Nanobody substitutions at the interface with a DUF3872 domain-containing protein

An asparagine in a loop of the target, a DUF3872 domain-containing protein from Rikenellaceae, lay where CDR1, CDR2 and the framework of the starting nanobody converged. All structures were predicted, and all effects on binding were computed from them rather than measured. Numbering runs sequentially along each chain and follows no antibody scheme.

Target sequence, possibly a single domain of the protein: MCAGLLAAACSDGIEVRQEYSFKISTWPLPAEVAPGEEVEIRFTLEREGDYAGAEYGFSWVQTDGKGTLRDSRGMYYTDREEYELRVVPDLDVSDPLAWRFTLWYRPTGSDDPSLRFIVTDNFGQQQEAECSFRLVESDDTV

Starting nanobody: EVQLVESGGGVVQPGGSLRLSCVASRIVSRKTMMAWYRQTPGNQRDWLATITSSGRTFYADSVKGRFTVSRDNAKNTVYLQMNSLRPEDTALYYCRDVLFDYWGQGTLVTVSS

Here is the predicted structure of the unmutated complex.
Amino acid sequence: MCAGLLAAACSDGIEVRQEYSFKISTWPLPAEVAPGEEVEIRFTLEREGDYAGAEYGFSWVQTDGKGTLRDSRGMYYTDREEYELRVVPDLDVSDPLAWRFTLWYRPTGSDDPSLRFIVTDNFGQQQEAECSFRLVESDDTV
Amino acid sequence: EVQLVESGGGVVQPGGSLRLSCVASRIVSRKTMMAWYRQTPGNQRDWLATITSSGRTFYADSVKGRFTVSRDNAKNTVYLQMNSLRPEDTALYYCRDVLFDYWGQGTLVTVSS
Repeated sequence: MCAGLLAAACSDGIEVRQEYSFKISTWPLPAEVAPGEEVEIRFTLEREGDYAGAEYGFSWVQTDGKGTLRDSRGMYYTDREEYELRVVPDLDVSDPLAWRFTLWYRPTGSDDPSLRFIVTDNFGQQQEAECSFRLVESDDTV
Repeated sequence: EVQLVESGGGVVQPGGSLRLSCVASRIVSRKTMMAWYRQTPGNQRDWLATITSSGRTFYADSVKGRFTVSRDNAKNTVYLQMNSLRPEDTALYYCRDVLFDYWGQGTLVTVSS
């Protein structure tokens, strides 16, 4: 019997001391991109607290379209593979509650891409962000 | 699709040891973060241990020092070595692929006093 406590107590009553909430999001992105041109994708990982024992995995899933994803050193990340977030060379942890990093997506096919970015932690949590782009033909130069 | 199969559960006396295995039904080319949980009747699943893709390990306070998670990627297997078992460790034990949210069916561990 803990109607008001039930939500908080149930969350706190699970092995929650080692589970810490986080969210992953992208900064505003263009709705349209030229085929073959890179899109800079900036991420924020918002953490509820500064937990020294938290470790994050990063992966991405290309649900539509084809393309590549790289970091600032030119390392390519394979679709559906999991990488430790700490290997991303520009990972900025100066704000312990809002970690930031950047990846570059390049569409390589003709279909409009749709992407899922997935972050996991060592406590078994999973969060994701999604984005889509419309490919606009590059011969519109002036 | 990947199925996970736990094994190695059984009945053991307090202070005893068991080694659980979690085998993927198909070989996958990727290493993902794998975790162990346990569940008693009427309760939610408790997180116990995680092994990351790089092999780093993390433990709940309740099992730290007694349980050890490891992996053998050649066999697609994750292990949970459980030592110094107590009656309160009696539960159904599950492994999980955290990225894809695949769960096994569980293996029962009973620690009888």

That asparagine, N122, and its neighbours were contacted by binder residues M33, W47, T50, F58 and R96. CDR2 also faced the acidic target residues E55 and E84, while CDR3 lay against strands carrying S59, I118, T120 and Q126. Each step modified the incumbent, the best design up to that point, and was compared with it.

Step 1 made the substitution V98I in CDR3, where the valine rested against target T120 and G124 and formed a backbone hydrogen bond to Q126. Computed binding went up, and the variant became the incumbent. The isoleucine kept the packing, although the bond to Q126 was absent from this model. Binder M33 gained contact with T120, R96 settled against G124, and the S54 backbone bonded to E84. The extra methyl group probably filled the space over the strands more completely.

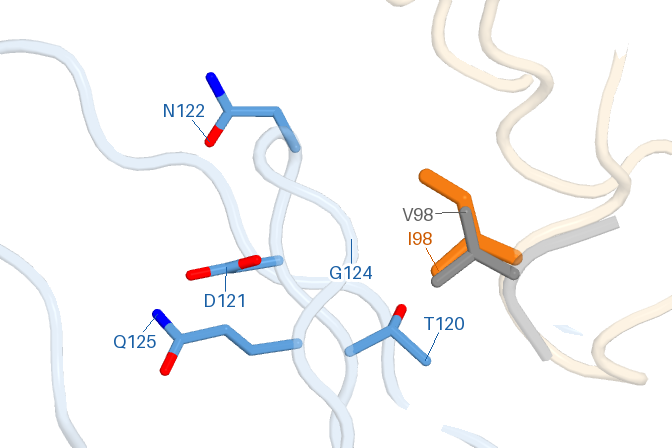
Binder substitution V98I near target T120, N122 and G124, with the old side chain in gray, the new one in orange and target residues in blue. In every panel, a dashed line is a polar contact in that particular model; the description keeps to bonds found in a majority of the models.

Step 2 tested L99M next door. The leucine touched target S59, E82, I118 and T120, and its backbone bonded to Q126. The predicted effect was strongly negative, and L99 was retained. The variant could not be placed reliably on the target. A flexible, unbranched methionine may have fitted this patch less well than leucine, despite being hydrophobic too.

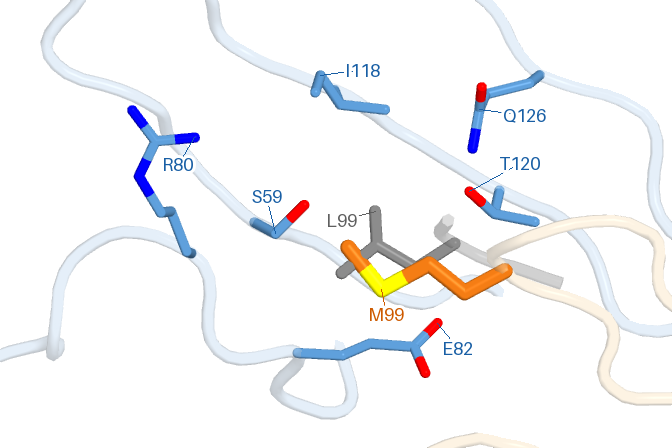
Binder substitution L99M among target S59, E82, I118, T120 and Q126.

Step 3 combined R56K and F58E in CDR2. The arginine formed a salt bridge with target E55 while lying near the similarly charged R86, and the phenylalanine lay against E55 and N122. Computed binding went down sharply, so neither substitution was kept. No dependable binding mode emerged. A glutamate beside target E55 would plausibly be repelled, but its effect could not be separated from that of the lysine.

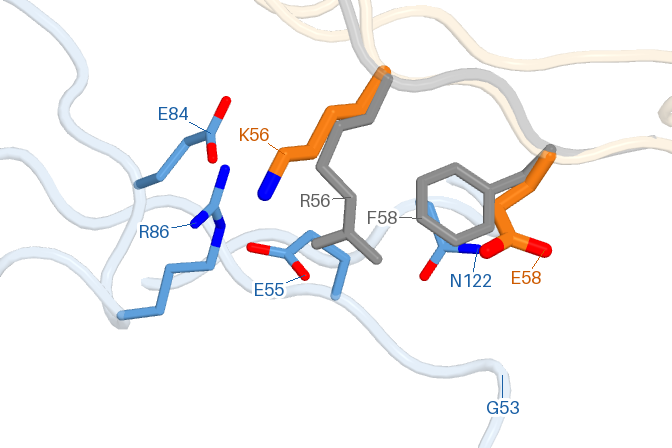
Binder substitutions R56K and F58E, overlaid on the earlier design's pose, near target E55, R86 and N122.

Step 4 introduced K31Y in CDR1, where the lysine only grazed target E82. The result was a large fall in computed binding, and the lysine stayed. The position of the variant on the target was uncertain. The slight original contact did not explain this, though a positive charge may have been useful near the acidic target pair E81 and E82.

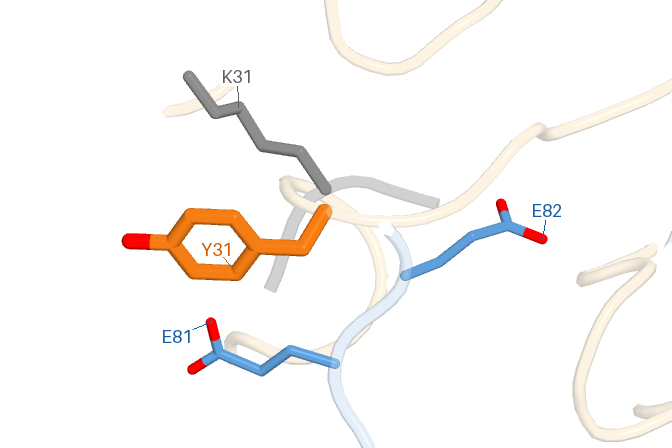
Binder substitution K31Y beside target E81 and E82.

In step 5, R96N replaced a CDR3 arginine that leaned on target G124 and hydrogen-bonded to its backbone. The predicted effect was markedly negative, leaving the incumbent in place. Modelling gave no trustworthy complex. Asparagine is much shorter than arginine and uncharged, and it probably could not maintain the same link to the target backbone.

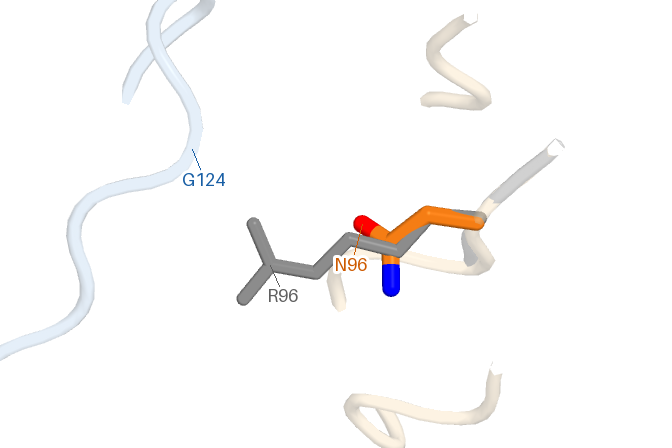
Binder substitution R96N, overlaid on the earlier design's pose, with target G124.

Step 6 made I98A, changing the isoleucine that covered target T120 and G124. Computed binding dropped steeply, and I98 was kept. The alanine variant had no well-defined placement. Together with the gain from valine to isoleucine, this suggested that the position needed enough nonpolar bulk to reach the target surface, particularly over a glycine, which has no side chain to fill a gap.

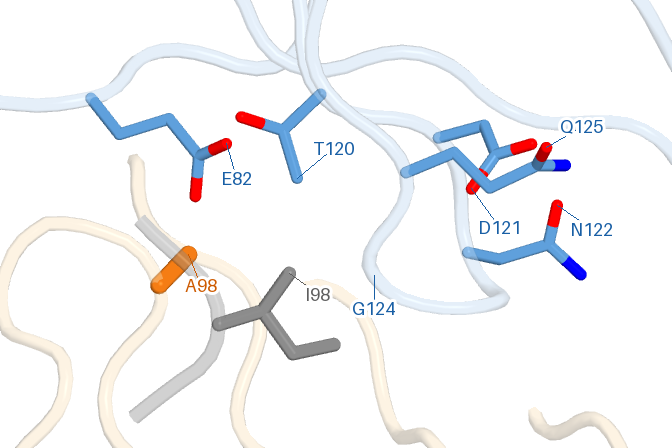
Binder substitution I98A near target T120, N122 and G124.

Step 7 paired S53T with F58H in CDR2. The serine had only marginal contact with target E84, and the phenylalanine rested on E55 and N122. The predicted effect was positive, and both substitutions were carried forward. T53 packed against target E82, while H58 preserved the ring contacts and added hydrogen bonds to E55 and N122. A ring with polar nitrogens plausibly suited these polar partners, and threonine offered an additional methyl group for packing. Neither was tested alone, so the gain belonged to the pair.

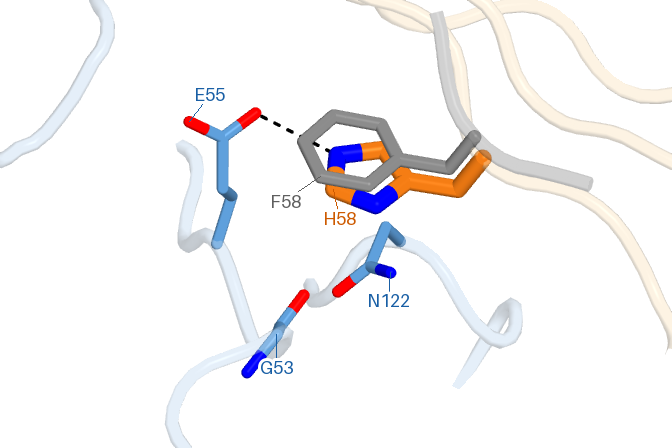
Binder substitution F58H with target G53, E55 and N122.

Step 8 examined M33R in CDR1. The methionine lay against target T120, D121 and N122, with a backbone hydrogen bond to E82. Computed binding went down, and the substitution was discarded. The arginine kept the backbone bond, touched Y56 and E82, formed a salt bridge with E84 and bonded to the backbone of E55 and Y56. However, the methionine's packing disappeared, as did hydrogen bonds from binder W47 to target N122 and from binder T52 and the S54 backbone to target E84. The new polar contacts apparently came at the expense of existing ones.

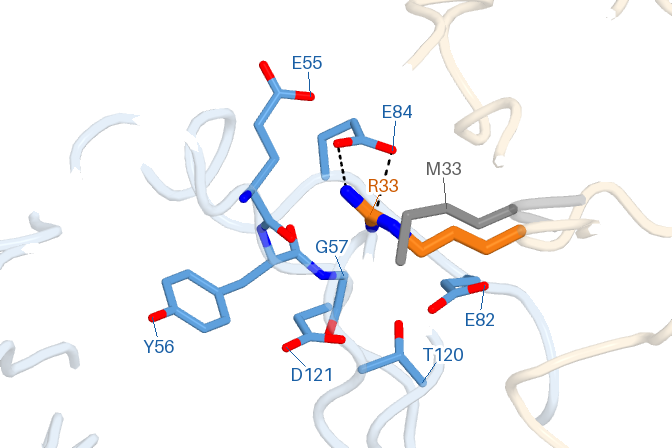
Binder substitution M33R among target E55, Y56, E82, E84 and T120.

Step 9 made V28D at a CDR1 position with no persistent target contact. Computed binding rose, and D28 entered the incumbent. The aspartate likewise made no lasting contact, but nearby binder K31 now packed against target E81, formed a salt bridge with it and shared a backbone-to-backbone hydrogen bond with E82. The benefit therefore seemed indirect, perhaps arising from a change in the preferred shape of CDR1.

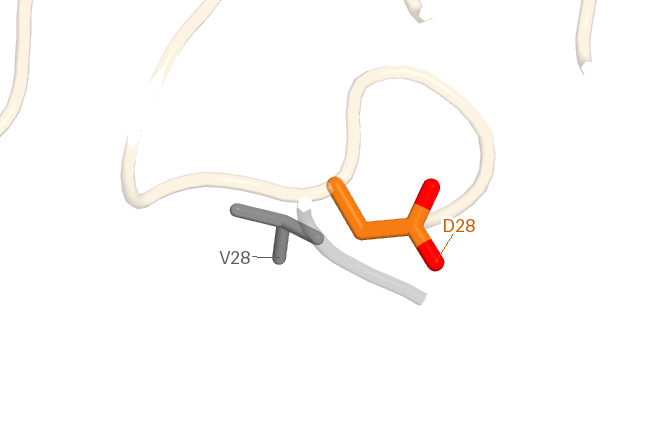
Binder substitution V28D, with no target residue near enough to be drawn.

Step 10 tested R56S, replacing the arginine that lay along target E55, paired with its charge and approached R86. Computed binding was essentially unchanged, and the incumbent stood. The serine only brushed E55. Binder M33 gained contact with target Y56 and stopped packing against E82, T120 and N122. Losing the salt bridge may have been offset by relief from repulsion with R86.

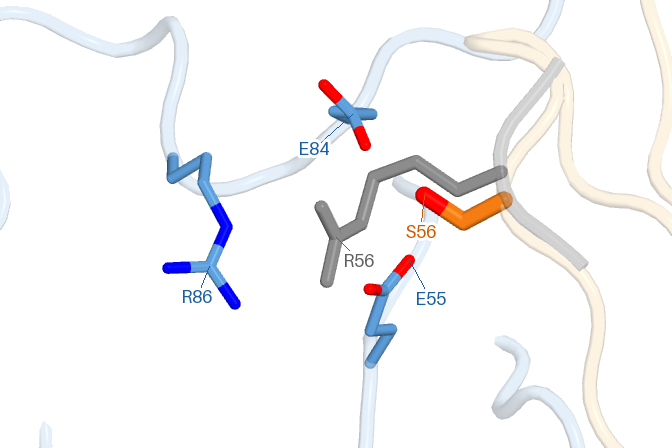
Binder substitution R56S near target E55, E84 and R86.

In step 11, T50N altered a CDR2 threonine that sat against target N122 and hydrogen-bonded to its backbone. The substitution had a large negative predicted effect and was dropped. No reliable arrangement of the two chains was obtained. Asparagine can also form hydrogen bonds, but its longer reach and planar amide probably did not fit where the compact threonine had met the loop.

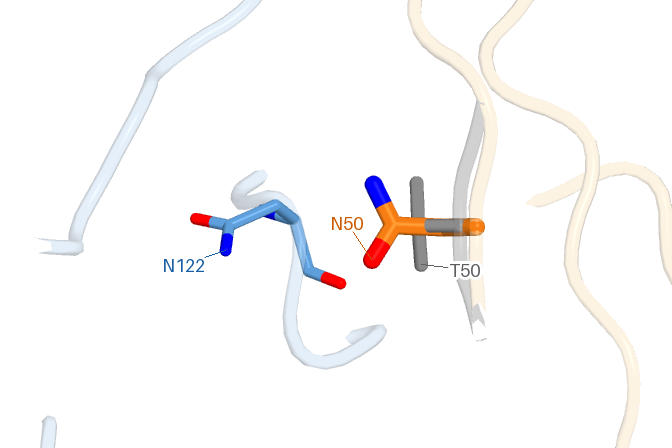
Binder substitution T50N, overlaid on the earlier design's pose, beside target N122.

Step 12 combined T32I in CDR1 with S54A in CDR2. The threonine scarcely reached target E82, whereas the serine bonded to E84 through both its backbone and its side chain. Computed binding fell far below that of the incumbent, and both original residues were retained. The complex was too uncertain to assign contacts. Alanine lacks the hydroxyl that engaged E84, but this step could not apportion the loss between the substitutions.

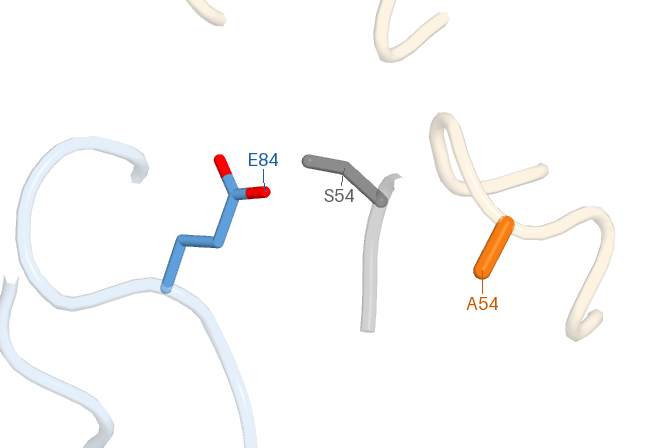
Binder substitution S54A beside target E84.

Step 13 applied R96Q to the arginine bonded to the backbone of target G124. The predicted effect was strongly negative, so R96 remained. The glutamine made only faint contact with G124. Binder T32 gained a hydrogen bond to target E82, framework Y37 bonded to the backbone of target F123, and binder R56 met target R86, but these did not compensate. With both amide replacements faring poorly, the position appeared to depend on the reach or the charged guanidinium group of arginine.

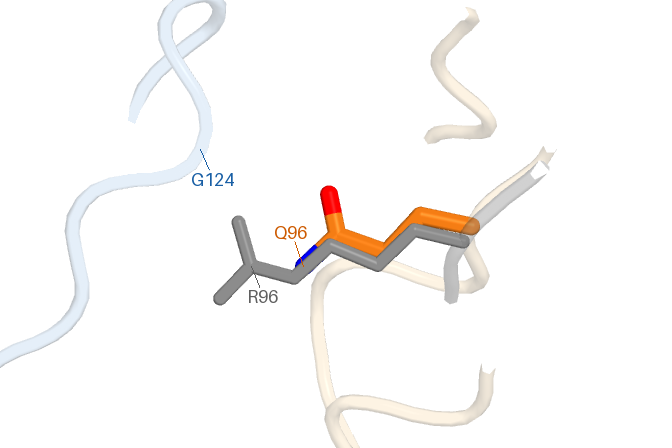
Binder substitution R96Q with target G124.

Step 14 introduced L99W, where the leucine still contacted target S59, E82, I118 and T120 and bonded through its backbone to Q126. Computed binding went down by a wide margin, and the incumbent was unchanged. The variant lacked a convincing docked position. The indole may have been too large, and the earlier methionine result suggested that shape mattered here as well as size.

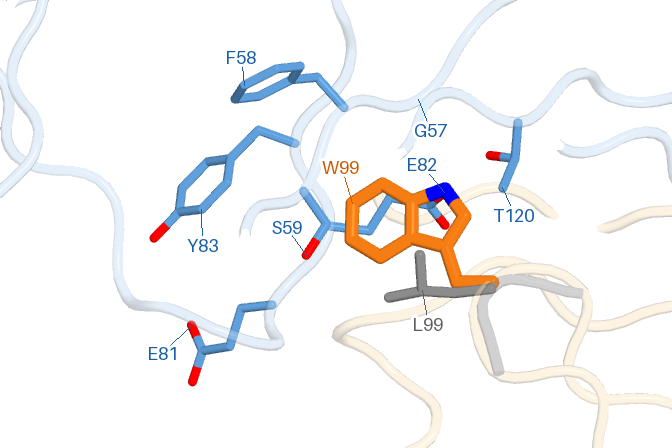
Binder substitution L99W, overlaid on the earlier design's pose, among target S59, E82, Y83 and T120.

Step 15 tested T32I alone, at the threonine that lightly touched target E82. A strongly negative predicted effect followed, and T32 was kept. No credible complex was obtained. T32I was thus sufficient to cause a loss like that in step 12, leaving the effect of S54A unknown. The weak contact offered little explanation, although the threonine hydroxyl might have supported the conformation of CDR1.

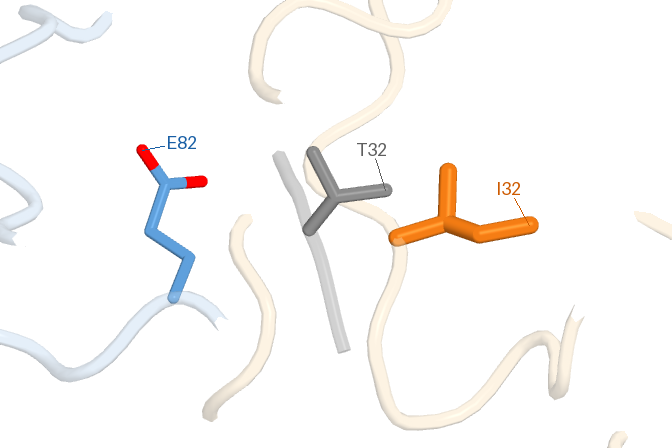
Binder substitution T32I, overlaid on the earlier design's pose, near target E82.

Step 16 brought M33R and R56S together. The methionine touched target E82, T120, D121 and N122, and the arginine formed its salt bridge with E55 close to R86. The predicted effect was about neutral, and the pair was not adopted. R33 formed salt bridges with E82 and E84, lay against Y56 and bonded to the E55 backbone, while S56 only skimmed E55 and R86. Binder T53 gained hydrogen bonds to target E84 as the T52 and S54 side chains lost theirs. Arginine at position 33 may have been better tolerated once the nearby R56 was removed, but D28 had also been added since step 8, which clouded that comparison.

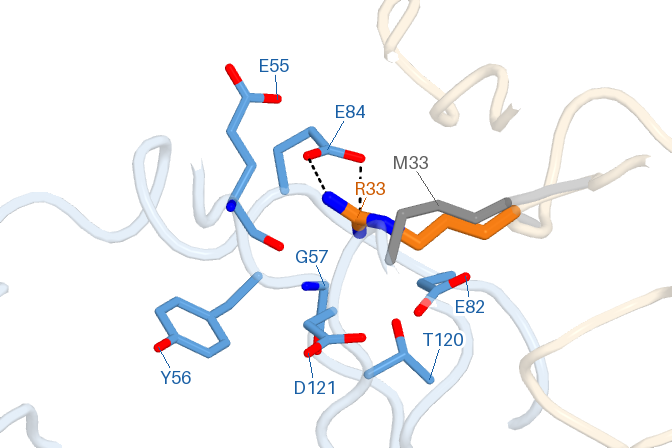
Binder substitution M33R with target E55, Y56, E82, E84 and D121.

The best design overall was the incumbent established in step 9, carrying V28D, S53T, F58H and V98I. Its computed binding was far above that of the starting nanobody, and its interface was predicted with confidence.

Final nanobody: EVQLVESGGGVVQPGGSLRLSCVASRIDSRKTMMAWYRQTPGNQRDWLATITTSGRTHYADSVKGRFTVSRDNAKNTVYLQMNSLRPEDTALYYCRDILFDYWGQGTLVTVSS

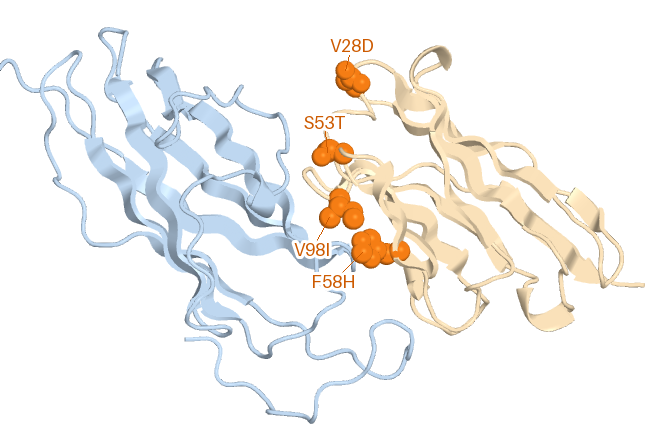
The whole final complex, with the target in pale blue, the binder in pale orange and the side chains that differ from the start as orange spheres.

Taken together, the predictions favored a binder with branched aliphatic side chains against the target strands: I98 over T120 and G124, and L99 over S59, I118 and T120. Around the target's N122 loop, they favored a long arginine at binder position 96 and a compact threonine at 50, each bonding to the backbone, with M33 and the unvaried W47 packed alongside. The acidic target residues were met by positive or hydrogen-bonding binder groups, namely K31 at E81, T52 and S54 at E84, and H58 at E55, the last favored jointly with T53. Aspartate at binder position 28 appeared to help indirectly, while position 56 accepted serine about as well as arginine. The predictions argued against shrinking binder residues 96 or 98, exchanging L99 for methionine or tryptophan, and introducing Y31, I32, N50 or the K56 and E58 pair. They also gave no advantage to arginine at 33, whose added salt bridging displaced contacts already in place.